# Editing a nanobody against crystal protein ET79

The target was crystal protein ET79 from Bacteroidota, possibly just one domain of it.

Target sequence: MARSVKMTVNNNTGKVLKLRPQEPVHGKFTSGPPATIEASGSWTCTTRTGGSYGPEGTVTYETDGGNTTVEFYYNHPVGSGASSYRVSANPSDSMGYEIKGSFKGHDQNITFELYPIS

Starting nanobody, numbered sequentially along the chain: EVQLQASGGGLVQAGGSLRLSCAASGSFDGLNVMAWYRQSPGKERELVAKSFRSYKKYADSVKGRFTISNDAAKNTVDLQMNSLKPEDTAVYYCNANVQRYTGRGWRSEEVWGQGTQVTVSS

A model of the two together, with the target as the first chain:
């Protein structure tokens, strides 16, 4: 049973985000995270062929010369488990965020909105 | 479980002012951007304003008349509404996206307050 999650970051912070490369914990990227995000960027993770686990992982970006990070956690399990998504900024109050999407179905489309502090 | 409690609505004459307040309470692990939306009968709910720290965004129809403010220590967001017009008549809802750890994973959900009626008579 294939699962996919397309994740879109809309970056309204006015800062360029740079990727810290990571592989998913489960699944594979069918469209990998972009090396930089200026206004918008996206990636898609899906169940591996023959795999028993749905897409799961963390995609982390940095800005401010590496002094600020934002992590996007996703988990879209196979079976009846609920999907989980999280935005974690470090420092925790360094940007605003919202998570939007239906959070239902085998193929999910999740949007992370990022906002500046001023 | 998280709750948003909205208050401060009422009946006011055109040109008048009201201040809406919204407080978040309950158990949550992430509360960041908060917003005010409004809905008139027969219309879809529309964004009025959103805020995080000093960042603020307003609908064009309310710019210069409404001011959003937040207090992160109290988990509140207020909307000062000045120069009110009859077309501002609506139910006003506060809104937040919250993140919670449920023991089985992180859960993200959109939470809405009950709404508070604002009526502007001409």
């Amino acid at each position: 049973m294939a699962r996919s999650v397309k994740m879109t970051v809309n970056n309204n912070t006015g800062k360029v985000l740079k990727l810290r490369p990571q592989e998913p914990v489960h699944g594979k990227f069918t469209s990998g995270p972009p090396a930089t995000i200026e206004a918008s960027g996206s990636w898609t993770c899906t169940t591996r062929t023959g795999g028993s686990y749905g897409p799961e992982g963390t995609v982390t970006y940095e800005t401010d010369g590496g002094n600020t990070t934002v992590e996007f956690y996703y988990n879209h399990p196979v079976g009846s488990g609920a999907s989980s998504y999280r935005v974690s900024a470090n420092p925790s109050d360094s940007m605003g965020y919202e998570i939007k999407g239906s959070f239902k179905g085998h193929d999910q489309n999740i949007t992370f909105e990022l906002y500046p502090i001023s | 479980e998280v709750q948003l409690q909205a208050s401060g609505g009422g009946l006011v004459q055109a040109g008048g002012s009201l201040r809406l307040s919204c407080a978040a309470s309950g158990s949550f692990d992430g509360l960041n951007v908060m917003a005010w939306y409004r809905q008139s009968p027969g219309k879809e709910r529309e964004l009025v304003a959103k805020s995080f720290r000093s960042y603020k965004k307003y609908a064009d129809s309310v710019k210069g008349r409404f001011t959003i403010s937040n207090d992160a220590a109290k988990n509140t967001v207020d909307l000062q509404m000045n120069s009110l017009k009859p077309e501002d008549t609506a139910v006003y809802y506060c809104n937040a996206n919250v993140q919670r750890y449920t023991g089985r994973g992180w859960r993200s959900e959109e939470v809405w307050g009950q709404g508070t009626q604002v009526t502007v008579s001409s």

Every structure and binding outcome here came from computational prediction, and none was measured.

## F52V and S54A

In the binder's CDR2, F52 rested against the target's D93, M95, G96 and I117, while S54 touched S118 and formed a backbone hydrogen bond with I117. With both side chains trimmed, predicted affinity fell far below the baseline, the best design so far. The variant had no reliable placement, perhaps because valine left empty the space the ring had filled.

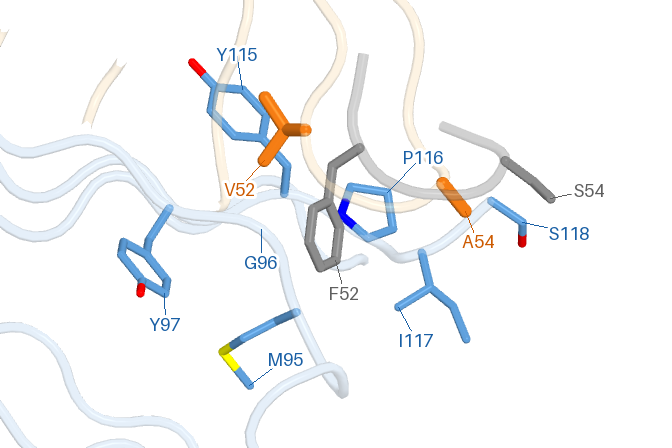
F52V and S54A overlaid on the baseline pose near target G96 and I117, with old side chains gray, new ones orange and target residues blue. These views use one predicted model apiece and draw its polar contacts as dashes; the text follows the consensus of the predictions, so the two can differ.

## S54G, Y55D and Q99W

Next to S54, binder Y55 lay along target residues Y115 to S118. In CDR3, Q99 touched the target's R86, Y97 and I99 and hydrogen-bonded to the V87 backbone. Built into the baseline, these edits were predicted to loosen binding greatly. No convincing complex emerged. Aspartate may have suited the Y115 and P116 rings poorly, and tryptophan may have been too bulky.

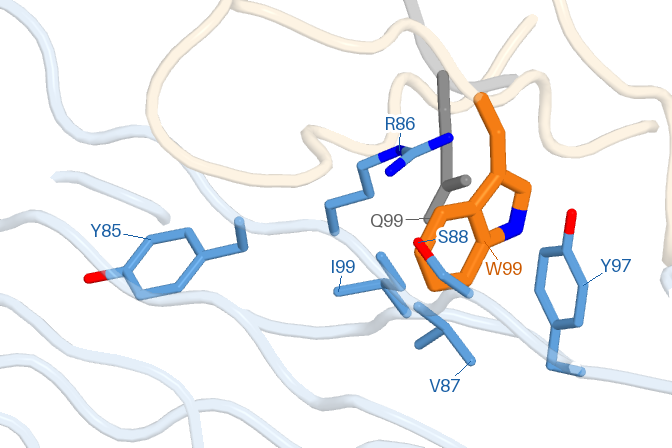
Q99W overlaid on the baseline pose near target R86, V87 and Y97.

## V33F, N97S and G105T

V33, in CDR1, contacted target G96, Y97, E98 and Y115. In CDR3, N97 touched target E98 and hydrogen-bonded to the I99 backbone, while G105 only grazed S84. The predicted binding outlook was strongly negative, and the binding geometry was uncertain. Phenylalanine could have crowded the interface, and serine may have been too short to reach I99.

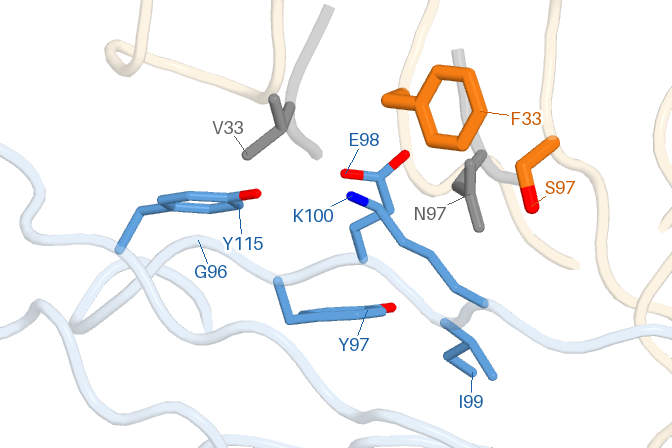
V33F and N97S near target Y97, E98 and I99.

## N32I, K50V and W106Y

Binder N32 hydrogen-bonded to the backbone of target M95 and Y97. K50, in CDR2, formed a salt bridge with target E98 and a hydrogen bond with Y115, but sat near the like-charged K100. W106, in CDR3, leaned on target Y73 and R86. For predicted binding, this trio was highly detrimental. The pose could not be trusted, possibly because isoleucine and valine cannot make those side-chain bonds.

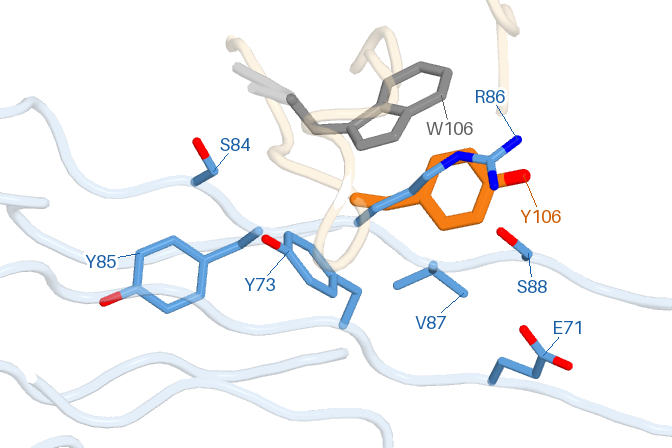
W106Y overlaid on the baseline pose near target Y73, S84 and R86.

## S54D, Y55D and N97R

This variant put two acids where the binder met target Y115 to S118, and an arginine where it bonded to the target's I99 backbone. Computed affinity dropped steeply, with no dependable docking. Arginine might have paired with target E98, but it is much longer than asparagine and could also have been repelled by K100.

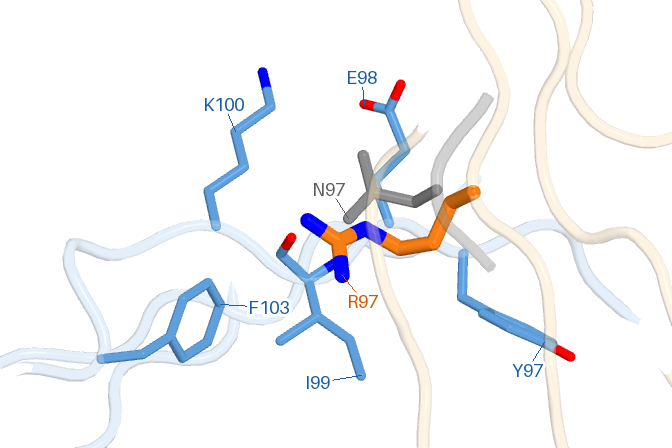
N97R overlaid on the baseline pose near target E98, I99 and K100.

## V33A and Y55F

These edits shrank binder V33, which touched target G96 to E98 and Y115, and removed the hydroxyl from Y55, beside target P116. Together they were predicted to weaken binding severely. The nanobody found no clear position, and the original contacts did not explain why such modest changes cost so much.

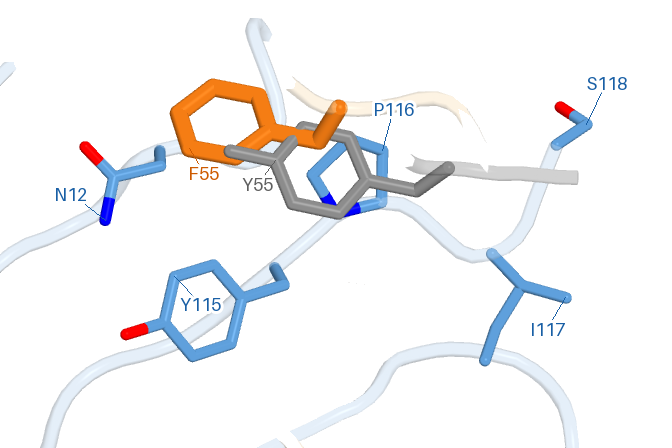
Y55F near target Y115, P116 and I117.

## G30M, R53L and N97T

Binder G30, in CDR1, only brushed target Y97. R53, in CDR2, held target D93 through a salt bridge and a hydrogen bond, and N97 bonded to the target's I99 backbone. The modelled outlook was very poor, and the complex was unresolved. Leucine could not pair with D93, though the other edits may have mattered as much.

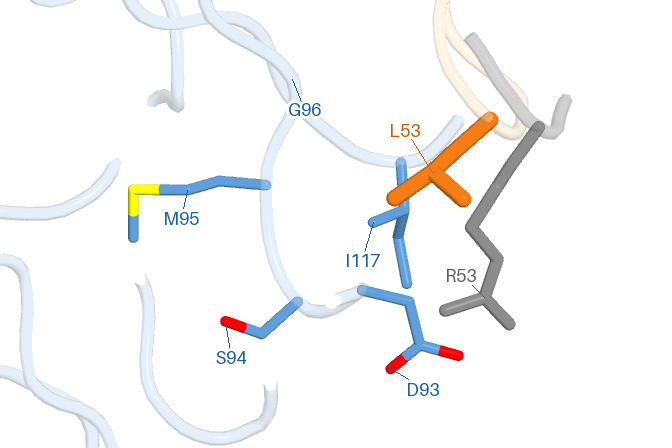
R53L overlaid on the baseline pose near target D93 and I117.

## N32L and F52M

Binder N32 and F52 both contacted target M95 and G96, one through hydrogen bonding and packing, the other through packing alone. For predicted binding, replacing them was very harmful. No credible pose remained. Leucine lacks asparagine's amide, and flexible methionine may have fitted less well than the ring.

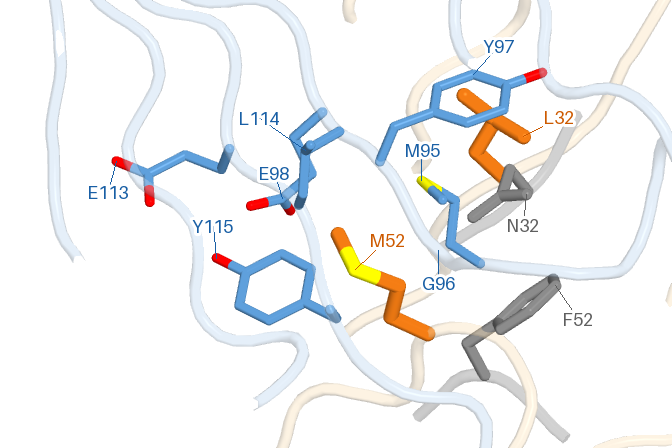
F52M and N32L overlaid on the baseline pose near target M95, G96 and Y97.

## L31Y, N32T and S108T

Binder L31 skimmed target Y97, N32 bonded to that residue's backbone, and S108, in CDR3, touched target I99. This variant's predicted affinity was far lower, and its placement was doubtful. Threonine is polar, but may have lacked the reach to reproduce N32's bonds.

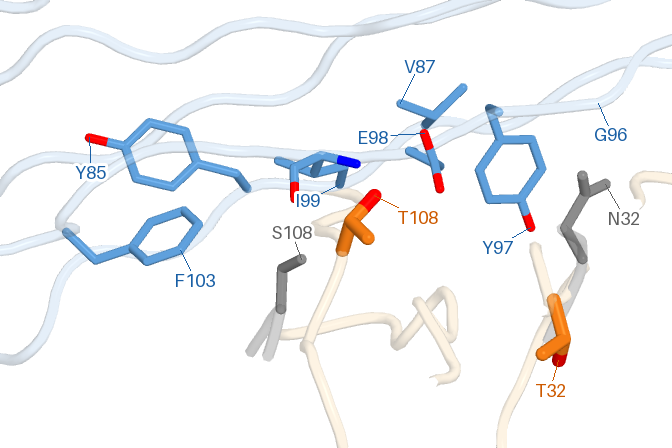
S108T and N32T overlaid on the baseline pose near target Y97 and I99.

## K50L, S54A and R104T

Binder K50 sat between the opposite charges of target E98 and K100 and touched Y115. S54 bonded to target I117, while R104, in CDR3, had no consistent partner. These edits were predicted to tighten binding, and the variant became the baseline.

L50 packed against target Y115, A54 kept the backbone bond, and T104 made no lasting contact. The salt bridge was gone, but binder Y37 now hydrogen-bonded to target E98, while binder V33 lost touch with E98 and Y115. Leucine plausibly kept useful packing while removing repulsion from K100, although no edit was tested alone.

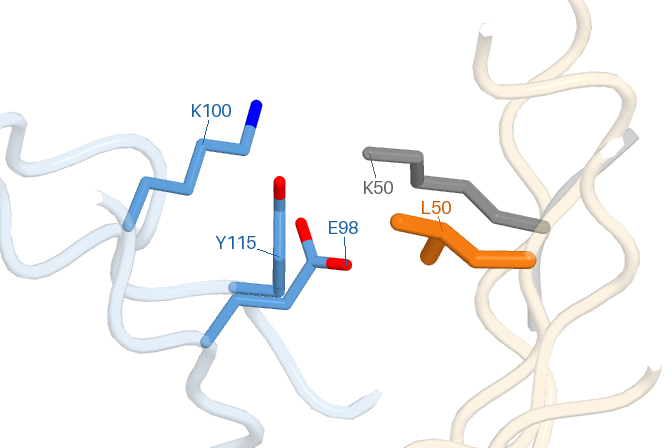
K50L near target E98, K100 and Y115.

## L50K, W106Q and S108G

In the new baseline, binder L50 touched target Y115, W106 contacted S88 and S92, and S108 touched Y97. The predicted outlook for replacing all three was sharply negative, with no well-defined complex. Lysine may have revived the repulsion from target K100, while the smaller CDR3 residues offered less surface for packing.

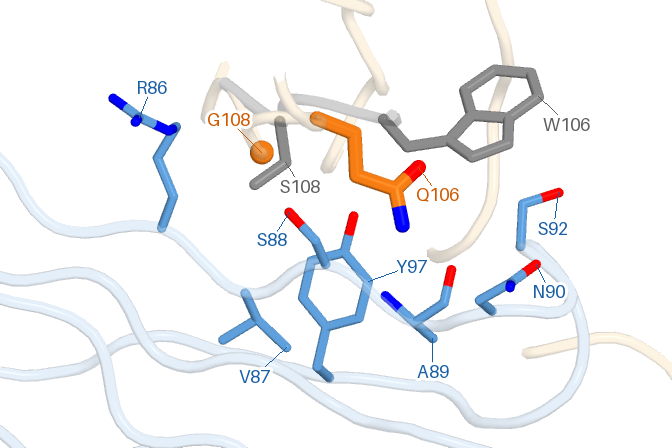
W106Q and S108G overlaid on the baseline pose near target S88, S92 and Y97.

## V33A, F52V and Y55F

Binder V33 now touched target G96 and Y97. F52 spanned target D93, M95, G96, P116 and I117, and Y55 lay against Y115, P116 and S118. For predicted binding, this combination was beneficial, and it was carried forward.

The pose shifted. A33 met target E98, V52 touched G96 and Y115, and F55 kept the tyrosine's contacts. Binder N32 lost its backbone partners, but N97 regained its bond to the target's I99 backbone and Q99 bonded to that of Y85.

All three edits had appeared in unsuccessful variants. Shrinking positions 33 and 52 together, with L50 already present, may have let the nanobody settle in a way those earlier combinations could not.

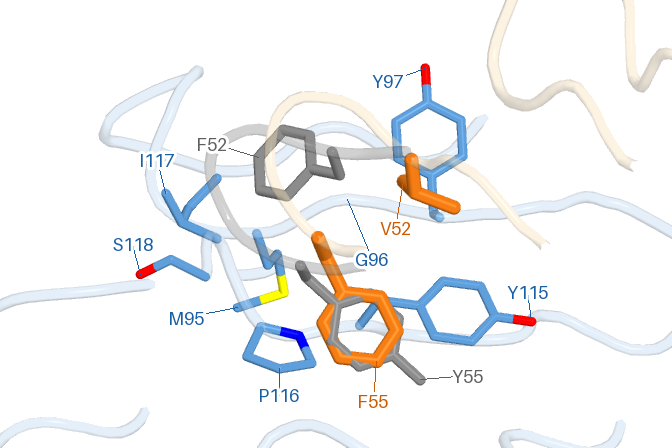
F52V and Y55F near target G96, Y115 and P116.

## N97S and S108T

Binder N97 touched target E98 and bonded to the I99 backbone, while S108 now rested on F103. With these edits, computed affinity decreased drastically and the pose became unreliable. Serine may have fallen short of I99, or threonine's extra methyl may have crowded F103.

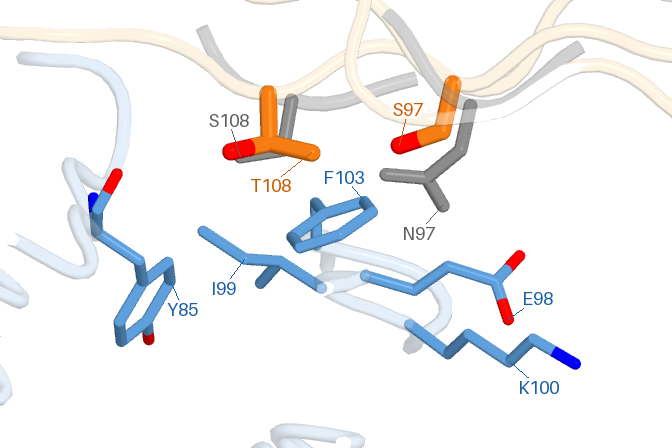
S108T and N97S near target I99 and F103.

## N97D and E110L

Binder N97 sat against target E98, and E110, in CDR3, touched target K100. Added to the baseline, the pair was predicted to loosen binding greatly, leaving no trustworthy arrangement. Aspartate matches asparagine's size, but cannot donate a side-chain hydrogen bond and would probably repel E98. Leucine also removed a negative charge near K100.

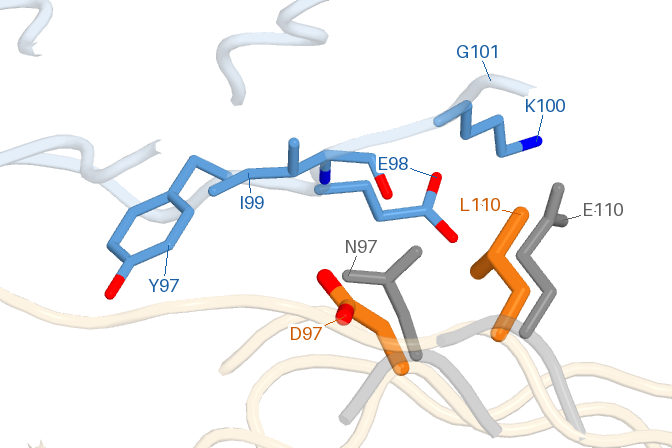
N97D and E110L overlaid on the baseline pose near target E98 and K100.

## A33L, L50M and E110A

Binder A33, L50 and E110 contacted target E98, Y115 and K100, respectively. The expected binding outlook was decidedly negative, and the docking was ambiguous. Leucine at 33 may have been too large, as phenylalanine might have been earlier, though the other edits could share the blame.

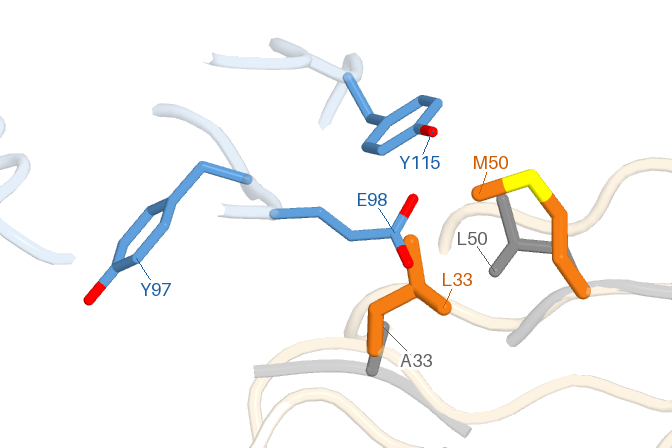
L50M and A33L overlaid on the baseline pose near target E98 and Y115.

## G30D and L31I

Neither G30 nor L31, in the binder's CDR1, made consistent contact with the target. For predicted binding, these edits were helpful, and both joined the baseline.

D30 formed a salt bridge with target R86, which also gained a hydrogen bond from binder Q99. I31 stayed out of steady contact, and binder E110 let go of target K100. The new charge pair was the likeliest explanation, though an indirect effect of I31 remained possible.

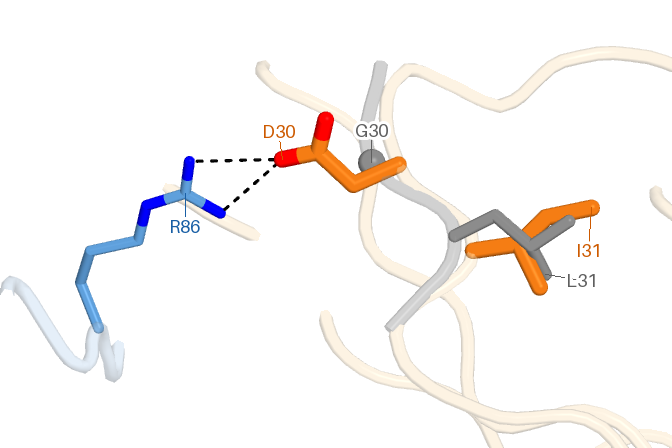
G30D and L31I near target R86.

## V52F, F55Y and W106Q

Binder V52 touched target G96 and Y115, and F55 packed on Y115 and P116. W106 lay against target R86, with its own backbone bonded to S84. This variant's predicted affinity was far below the baseline, and no pose was convincing. The restored ring at 52 may have clashed in the shifted interface, and glutamine gave up tryptophan's broad face against R86.

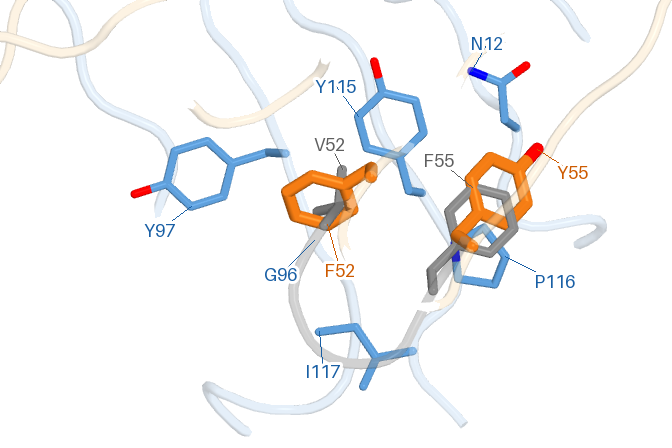
F55Y and V52F overlaid on the baseline pose near target G96, Y115 and P116.

## What the predictions favor against ET79

The best design carried G30D, L31I, V33A, K50L, F52V, S54A, Y55F and R104T. It had a confidently modelled interface and was predicted to bind far better than the start.

Final sequence: EVQLQASGGGLVQAGGSLRLSCAASGSFDDINAMAWYRQSPGKERELVALSVRAFKKYADSVKGRFTISNDAAKNTVDLQMNSLKPEDTAVYYCNANVQRYTGTGWRSEEVWGQGTQVTVSS

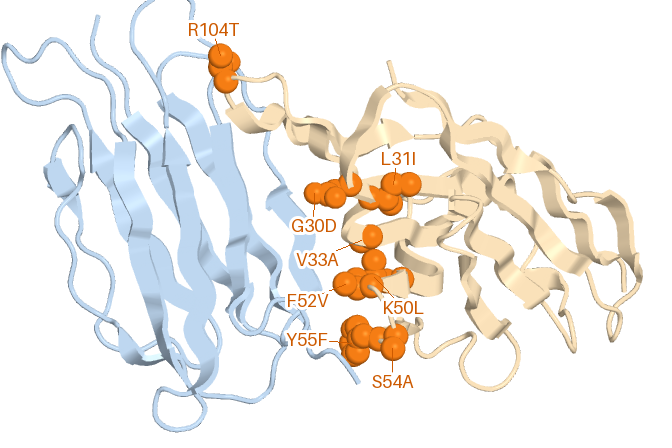
The final complex, with the target pale blue, the binder pale orange and side chains that differ from the start as orange spheres.

Edits always came in groups, so preferences at single positions are inferences. Around target G96, Y115 and P116, the predictions favor nonpolar packing from binder L50, V52 and F55, with F55 also bonding backbone to backbone with I117. A small alanine suits binder position 33, against target E98, but it appeared in an improvement only alongside the smaller V52.

The polar contacts center on target R86 and exposed backbone. The predictions favor an acid at binder 30 to pair with R86, glutamine at 99 to bond with R86 and the Y85 backbone, and asparagine at 97 to reach the I99 backbone. Binder N32, W106 and S108, resting on target Y97, R86 and F103, also look worth keeping, since every variant that replaced one fared much worse.

The predictions argue against bulk at binder 33, aspartate at 55, substitutions at 97 and a positive charge at 50 near target K100. They also favor judging neighboring edits together, because side chains from poor variants became part of the best design in a different combination.